Ranking nanobody variants against a RelE/ParE family toxin

The target is a type II toxin-antitoxin system RelE/ParE family toxin from Vibrionales.

Target sequence: MTTIEYTDTFEQLLDALINYLSDYSSEVAVIERIEALLDRFEALVSDNPHAANIAPSLLELGVKNFREFHLDRFRIIYRTLPSAHPKETRVIVDVFALQKQNLEQLLIQHCILYK

Starting nanobody, numbered sequentially along the chain: QVQLVETGGGLVQPGGSLRLSCTASGFTFSDYSMRWVRQAPGKGLEWLSGISGKGNVITYADSVKGRFTISRDNAKNTLYLQMNSLQPDDTAVYFCAADRGVPAPQKRYPERADYWGQGTQVTVSS

Backbone model:
Amino acid sequence: MTTIEYTDTFEQLLDALINYLSDYSSEVAVIERIEALLDRFEALVSDNPHAANIAPSLLELGVKNFREFHLDRFRIIYRTLPSAHPKETRVIVDVFALQKQNLEQLLIQHCILYK
Amino acid sequence: QVQLVETGGGLVQPGGSLRLSCTASGFTFSDYSMRWVRQAPGKGLEWLSGISGKGNVITYADSVKGRFTISRDNAKNTLYLQMNSLQPDDTAVYFCAADRGVPAPQKRYPERADYWGQGTQVTVSS
Repeated sequence: MTTIEYTDTFEQLLDALINYLSDYSSEVAVIERIEALLDRFEALVSDNPHAANIAPSLLELGVKNFREFHLDRFRIIYRTLPSAHPKETRVIVDVFALQKQNLEQLLIQHCILYK
Repeated sequence: QVQLVETGGGLVQPGGSLRLSCTASGFTFSDYSMRWVRQAPGKGLEWLSGISGKGNVITYADSVKGRFTISRDNAKNTLYLQMNSLQPDDTAVYFCAADRGVPAPQKRYPERADYWGQGTQVTVSS
């Protein structure tokens, strides 16, 4: 059984991204696109929380505890937590961003990553 | 034909607990994310908590995190809100709502849902 938790950082980044993308299409269209993407993400990680690879840009910096899902030029960065119950996995989702955004900078800005 | 009916509201003293129920009919309950929203007198809607159709994605507003627990029983078509450590500021009409979306974006638009209940009054007063 997989549970999925979205952090405050994820929500802040989601809001910022909705605001940014709403300059280029209607806010309703942006939200519908993001909802469809999140629906696909939740289906994937509910089935297999380790389906996505370790985030390649963070791996280059020696950071191995985050995984990256991407689709339609969006990135979702998440990690899995160990559970006291071996059949239960907690997925913690920290980042929602565009592929072109600097992931290291976002994580440092939100106090998730220290160098 | 679609109905969401909230029950379990009432008067409670500060520090008390209350459990709200929302019974659904007329749609496939497990296909919908559910949420609790409240409206205090003279104020707008405040999103409180959301739960995915399968129950594996749960979110809370900061104002209720740690005090309120959302859950669902898909076999009974029922959504629950366990409210602990109630304070006078929790006085409001509490609504359940259903939507085909995922819970995370729903915080931004508490008023947008496919189906709404009629609400149940919760009053916290000594």

All structures and outcomes here are computed from models of the binding interface, not measured.

Problem: In the starting nanobody, the initial reference, CDR2 residue Val57 rests against target Ile4, Tyr6 and Glu42. What does the mutation V57M do?

Solution: Predicted affinity is far lower. The variant cannot be placed reliably, so its contacts are unknown, but methionine may be too long for this spot beside the target's strand.

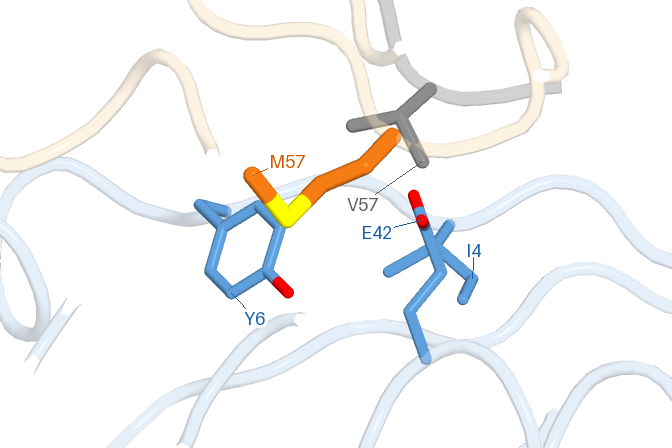
V57M is shown with target Ile4, Tyr6 and Glu42, with the old side chain gray, the new one orange and the target's residues blue. Dashes in these pictures mark polar contacts in a single prediction; the text counts only contacts that most of the models share.

Problem: Val102 in CDR3 touches Leu38, Asp39 and Glu42 on a target helix. How does V102I compare?

Solution: Predicted affinity decreases, and the modelled placement is uncertain. Isoleucine keeps valine's branched, nonpolar character, which suggests that its extra carbon is hard to accommodate.

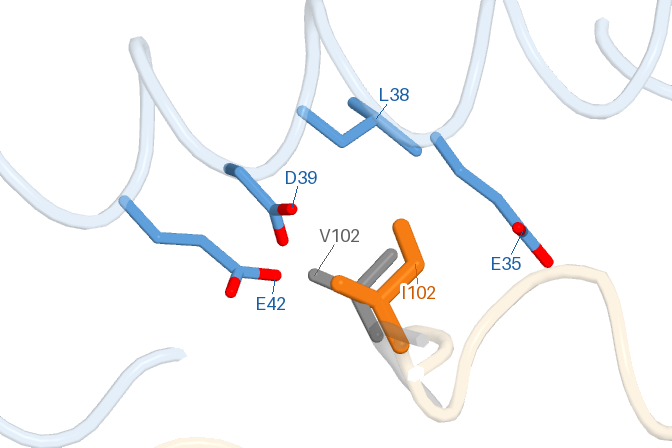
V102I is shown with target Glu35, Leu38, Asp39 and Glu42.

Problem: Asn56 in CDR2 hydrogen-bonds to target Ser46 and the Thr2 backbone, while its own backbone pairs with that of target Ile4. What follows from N56L?

Solution: Predicted binding is greatly reduced. No dependable arrangement emerges, but leucine's side chain cannot form hydrogen bonds, a likely handicap at this strand edge.

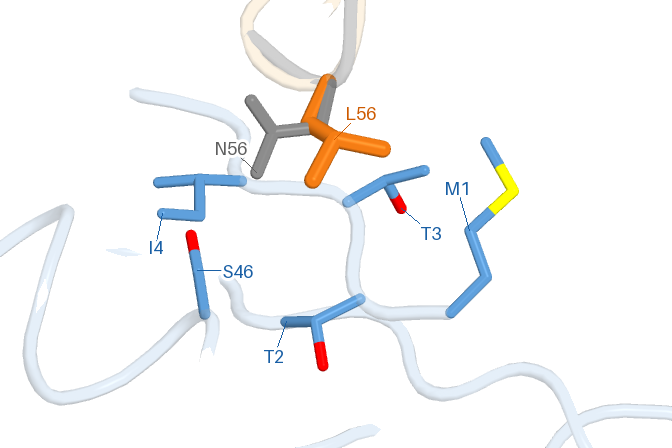
N56L, laid onto the reference pose, appears with target Thr2, Ile4 and Ser46.

Problem: Lys107 in CDR3 lies against target Glu11 and forms a salt bridge with it. How does K107R fare?

Solution: The variant has lower predicted affinity and no trustworthy geometry to explain it. Because the positive charge is retained, arginine's longer reach or broader tip may be responsible.

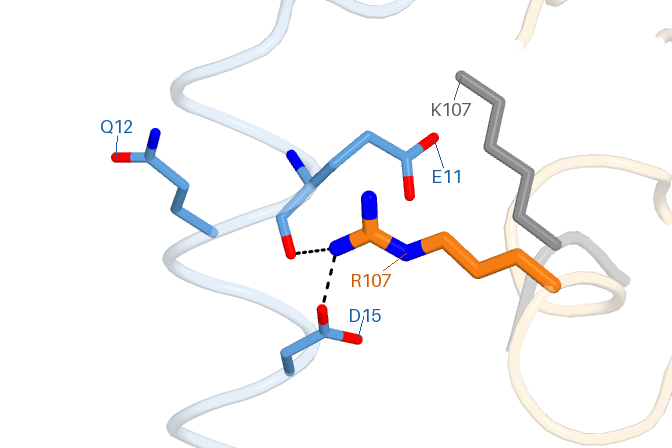
K107R is drawn beside target Glu11, Gln12 and Asp15.

Problem: Pro105 in CDR3 contacts target Leu38. What is the effect of P105F?

Solution: Predicted affinity increases, and this variant becomes the reference. Phe105 reaches target Leu14, Ile18, Ile31, Ile34 and Glu35. Binder Val102 gains a backbone hydrogen bond to target Glu35, although it and binder Lys107 lose some packing. Covering a largely hydrophobic helical surface that proline misses probably outweighs those losses.

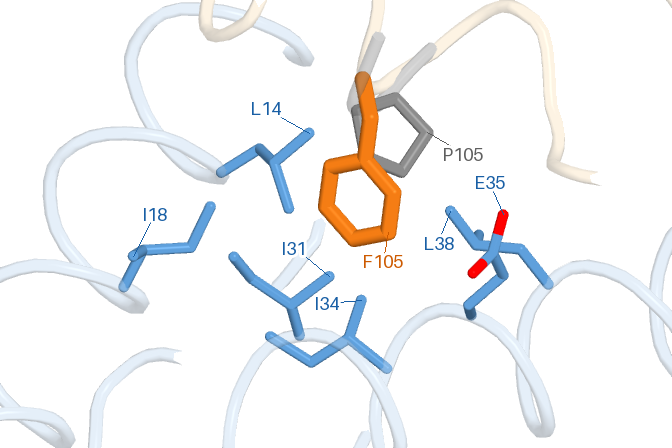
P105F is shown among target Leu14, Ile18, Ile31, Ile34, Glu35 and Leu38.

Problem: Tyr109 in CDR3 sits against target Glu27 and Ile31 and hydrogen-bonds to Glu27. What happens with Y109L?

Solution: Predicted binding is essentially unchanged, and the reference keeps Tyr109. Leucine still touches target Ile31, but the Glu27 contacts disappear, as does a salt bridge from binder framework residue Lys65 to target Asp8. The nonpolar contact may be the more useful part of tyrosine's contribution.

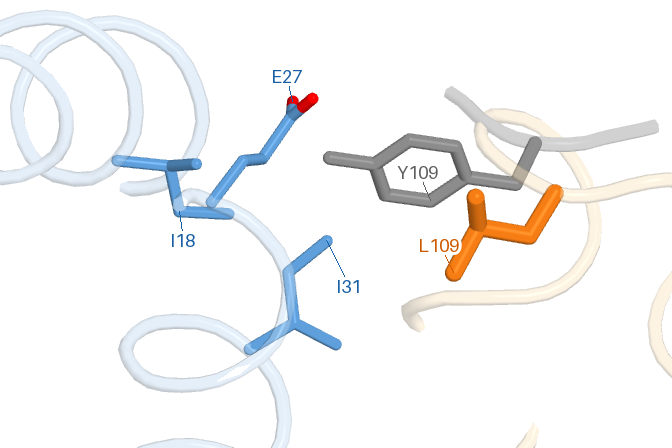
Y109L appears with target Ile18, Glu27 and Ile31.

Problem: Y109D puts aspartate in place of the same tyrosine, next to target Glu27 and Ile31. How does it rank?

Solution: Predicted affinity is lower. Asp109 makes no lasting contact with the target, and binder Asn56 loses its hydrogen bond to target Thr2. A short, negative side chain probably cannot cover Ile31 and may be repelled by Glu27.

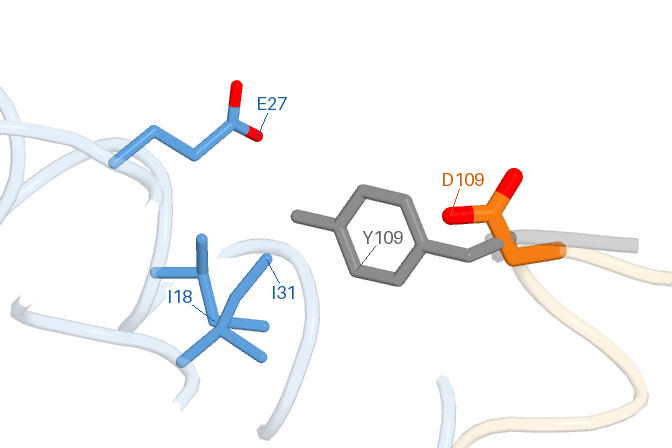
Y109D is drawn with target Ile18, Glu27 and Ile31.

Problem: Binder Asn56 bonds to target Ser46 and the backbones of Thr2 and Ile4. What does N56T do?

Solution: Predicted binding is reduced. Thr56 retains only the backbone pairing with target Ile4. Although polar, threonine seems too short to reproduce the bonds that asparagine makes to Thr2 and Ser46.

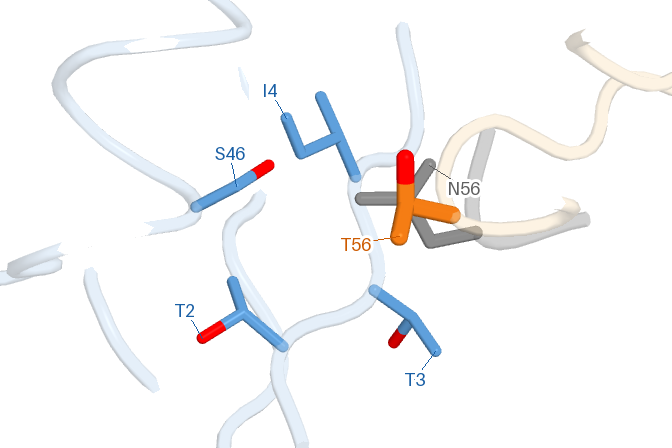
N56T is shown beside target Thr2, Thr3, Ile4 and Ser46.

Problem: Arg108 in CDR3 forms salt bridges with target Asp15 and Glu27, hydrogen-bonds to Asn19 and leans on Ile18. How does R108W compare?

Solution: Predicted affinity decreases. Trp108 touches target Leu14 and Asp15 and hydrogen-bonds to the latter, while binder Tyr109 loses its packing against target Glu27. The new contacts, even with extra packing by binder Val102 and Phe105, apparently fail to replace arginine's polar network and its hold on Ile18.

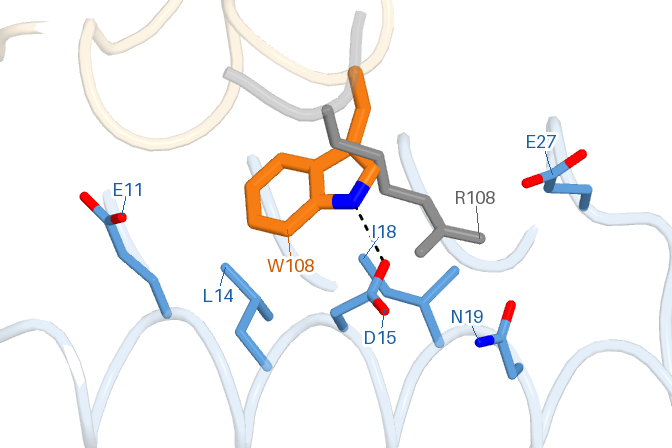
R108W appears among target Leu14, Asp15, Ile18, Asn19 and Glu27.

Problem: Binder Phe105 covers target Leu14, Ile18, Ile31, Ile34 and Glu35. What is the result of F105W?

Solution: The variant's predicted affinity is lower. Trp105 keeps those contacts and adds a hydrogen bond to Glu35, but salt bridges from binder Arg112 to target Glu35 and from binder Lys65 to target Asp8 are lost. The larger ring may fit only by disturbing the surrounding interface.

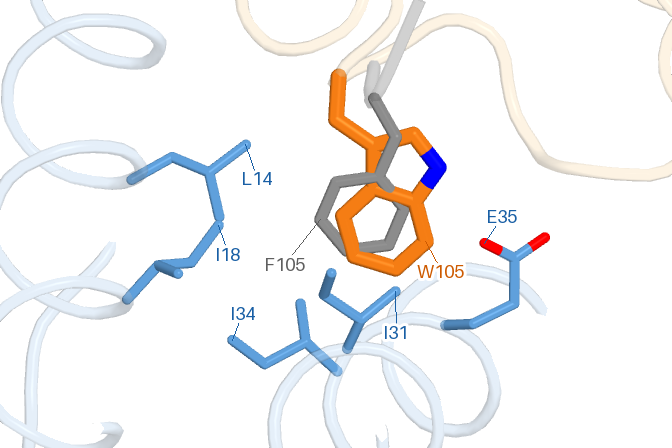
F105W is drawn with target Leu14, Ile18, Ile31, Ile34 and Glu35.

Problem: R108M substitutes methionine for the binder arginine that engages target Asp15, Ile18, Asn19 and Glu27. What follows?

Solution: Predicted binding is reduced. Met108 lies against target Leu14 and Asp15 without any polar bond. Binder Tyr109 again loses its packing against target Glu27, and binder Lys65 its salt bridge to target Asp8. Methionine is long and flexible like arginine, but it seems to offer too little in exchange for the charge pairs, the hydrogen bond and the Ile18 contact.

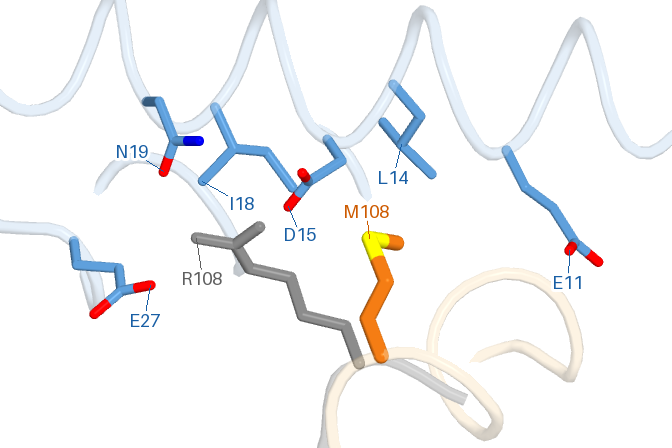
R108M is shown with target Leu14, Asp15, Ile18, Asn19 and Glu27.

Problem: F105L places leucine where the binder's phenylalanine meets target Leu14, Ile18, Ile31, Ile34 and Glu35. How does it fare?

Solution: Predicted binding is improved, and Leu105 is carried into the reference. Its contacts narrow mainly to target Leu14 and Glu35, so they do not explain the gain. One possibility is that a smaller hydrophobic group settles between the helices with less strain.

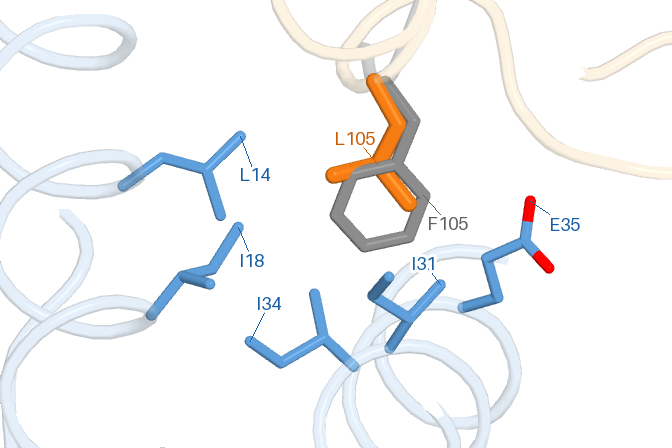
F105L appears among target Leu14, Ile18, Ile31, Ile34 and Glu35.

Problem: Binder Leu105 now rests on target Leu14 and Glu35. What does the mutation L105H do?

Solution: Predicted affinity decreases sharply. His105 touches and hydrogen-bonds to target Glu35 but no longer reaches Leu14. Glu35 in turn loses its hydrogen bond to the backbone of binder Val102 and its salt bridge to binder Arg112. The polar ring probably suits the hydrophobic patch poorly and may also compete with Glu35's other partners.

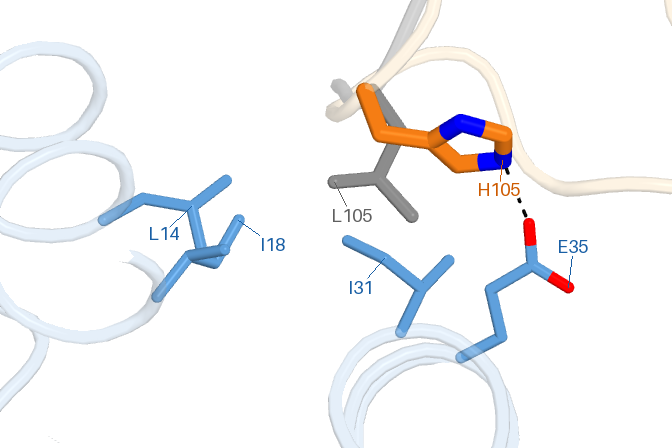
L105H is drawn beside target Leu14, Ile18, Ile31 and Glu35.

Problem: Ala104 in CDR3 touches target Tyr6. How does A104I compare with the reference?

Solution: Predicted affinity is higher, and Ile104 joins Leu105 in the reference. Isoleucine keeps the contact with target Tyr6 and extends to Phe10 and Leu14, while binder Val102 regains contact with target Glu42. Target Asp8 loses both its salt bridge to binder Lys65 and its proximity to the like charge of binder Asp62. The likeliest source of the gain is that isoleucine fills nonpolar space beyond the reach of alanine's methyl group.

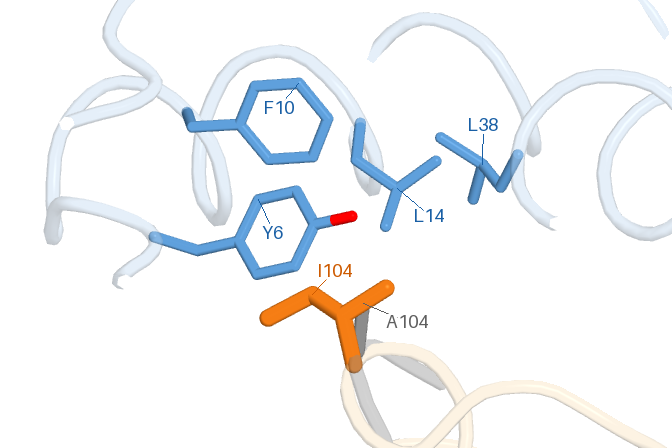
A104I is shown with target Tyr6, Phe10, Leu14 and Leu38.

Problem: Binder Val102 now lies along target Glu35, Leu38, Asp39 and Glu42, with a backbone hydrogen bond to Glu35. What is the effect of V102T?

Solution: This variant has lower predicted affinity. Thr102 keeps the contact with target Leu38 and hydrogen-bonds to Glu42, but valine's other contacts are gone; nearby, binder Ile104 picks up target Glu11. Threonine has nearly the shape of valine, so the loss suggests that a methyl group serves better than a hydroxyl here, even among acidic neighbours.

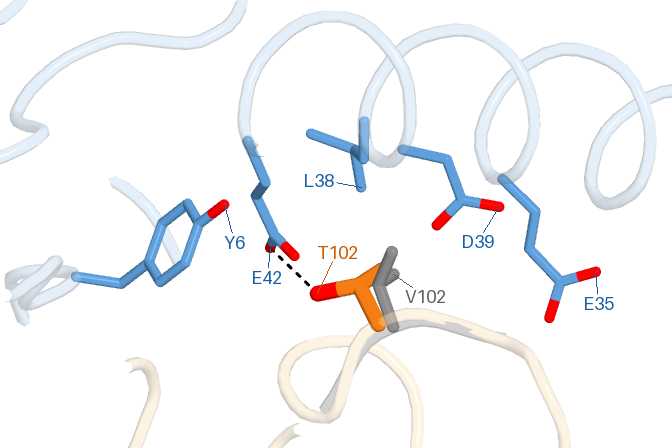
V102T appears with target Glu35, Leu38, Asp39 and Glu42.

Problem: N56R puts arginine in place of the binder asparagine that bonds to target Thr2, Ile4 and Ser46. How does it rank?

Solution: Predicted affinity decreases. Arg56 preserves the bonds to the backbones of target Thr2 and Ile4, but only rests against Ser46. Binder Val102 also loses its packing against target Glu35, Asp39 and Glu42. The long side chain may be unable to bond to Ser46 and may shift the nanobody away from that helix.

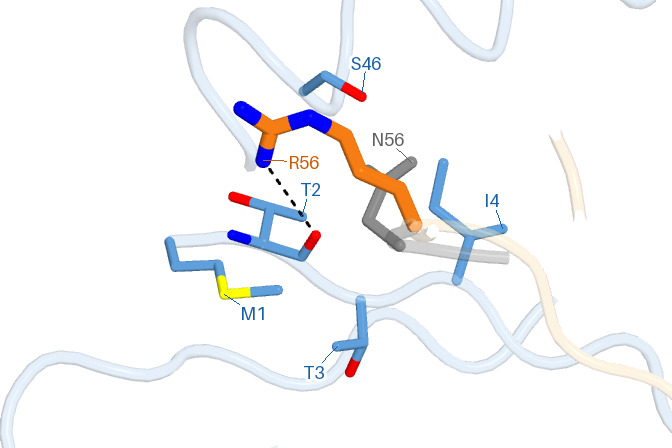
N56R is drawn with target Thr2, Thr3, Ile4 and Ser46.

Problem: Arg112 in CDR3 forms a salt bridge with target Glu35. What happens with R112W?

Solution: Predicted binding is reduced. Trp112 leans on target Ile31 instead, binder Asp99 now lies close to the like charge of target Glu35, and binder Val102 loses much of its packing. Arginine probably helps both by pairing with Glu35 and by offsetting the repulsion between the two acids, which a neutral ring cannot do.

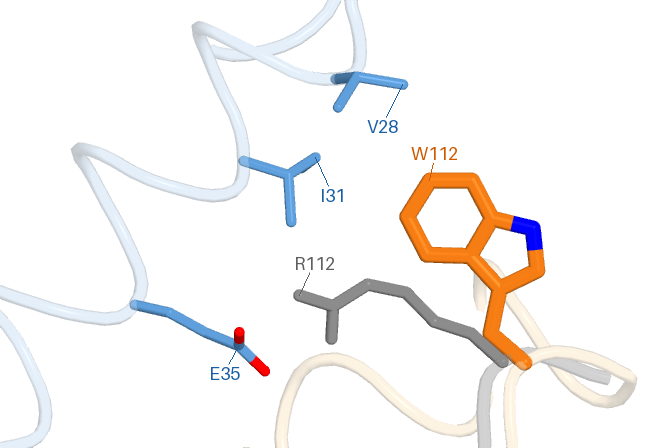
R112W is shown beside target Val28, Ile31 and Glu35.

Problem: Binder Arg108 still bridges target Asp15 and Glu27, bonds to Asn19 and touches Ile18. What is the result of R108Y?

Solution: Predicted binding is about the same, and the reference keeps Arg108. Tyr108 covers target Leu14, Asp15, Ile18 and Ile31 and hydrogen-bonds to Asp15. Among other shifts, binder Lys65 regains its salt bridge to target Asp8, while binder Tyr109 lets go of target Glu27. Unlike tryptophan and methionine, tyrosine reaches Ile18 and Ile31, which may help make up for arginine's lost salt bridges.

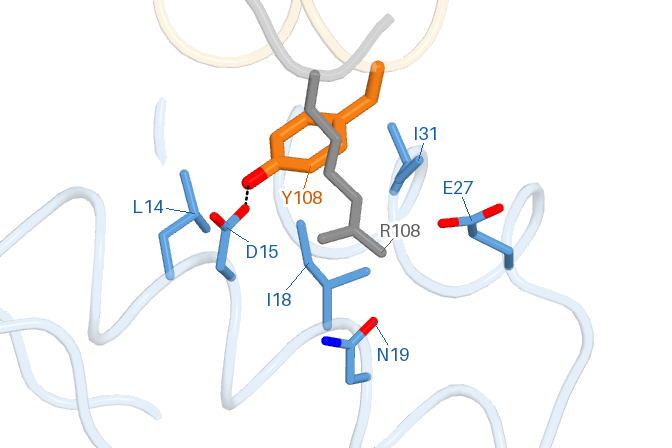
R108Y appears among target Leu14, Asp15, Ile18, Asn19, Glu27 and Ile31.

The best variant overall is A104I+P105L relative to the starting nanobody. Its predicted affinity is far higher than that of the start, and its interface is modelled with confidence.

Final sequence: QVQLVETGGGLVQPGGSLRLSCTASGFTFSDYSMRWVRQAPGKGLEWLSGISGKGNVITYADSVKGRFTISRDNAKNTLYLQMNSLQPDDTAVYFCAADRGVPILQKRYPERADYWGQGTQVTVSS

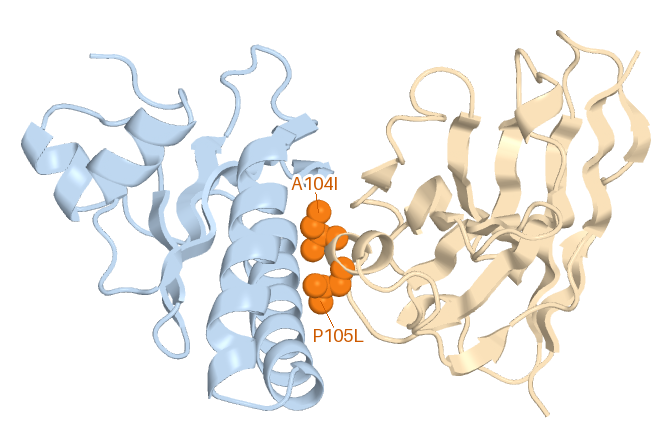
The whole final complex is shown with the target pale blue, the binder pale orange and the changed side chains, Ile104 and Leu105, as orange spheres.

Against this target, the predictions favor medium-sized aliphatic side chains at the center of CDR3. Binder Ile104 covers target Tyr6, Phe10 and Leu14, and in the final complex binder Leu105 meets target Leu14, Ile31 and Glu35. At position 105, leucine ranks above phenylalanine, which ranks above both proline and tryptophan, while histidine falls far below leucine. Fit and nonpolar character therefore seem to matter more than sheer bulk. Valine is preferred at binder position 102, against target Leu38, over both isoleucine and threonine, and at position 57, against target Ile4 and Tyr6, over methionine.

Around that core, the predictions favor well-matched polar partners: binder Asn56 for the target's strand edge and Ser46, and positive charges for the acidic helices, with binder Lys107 at target Glu11, Arg108 at Asp15 and Glu27, and Arg112 at Glu35. Tyrosine is tolerated at binder position 108, and either tyrosine or leucine at 109 can cover target Ile31. The changes to avoid are lengthening either valine, adding polarity at 102 or 105, placing an acid at 109, replacing Asn56 or Lys107, and giving up a salt bridge for only a little nonpolar contact.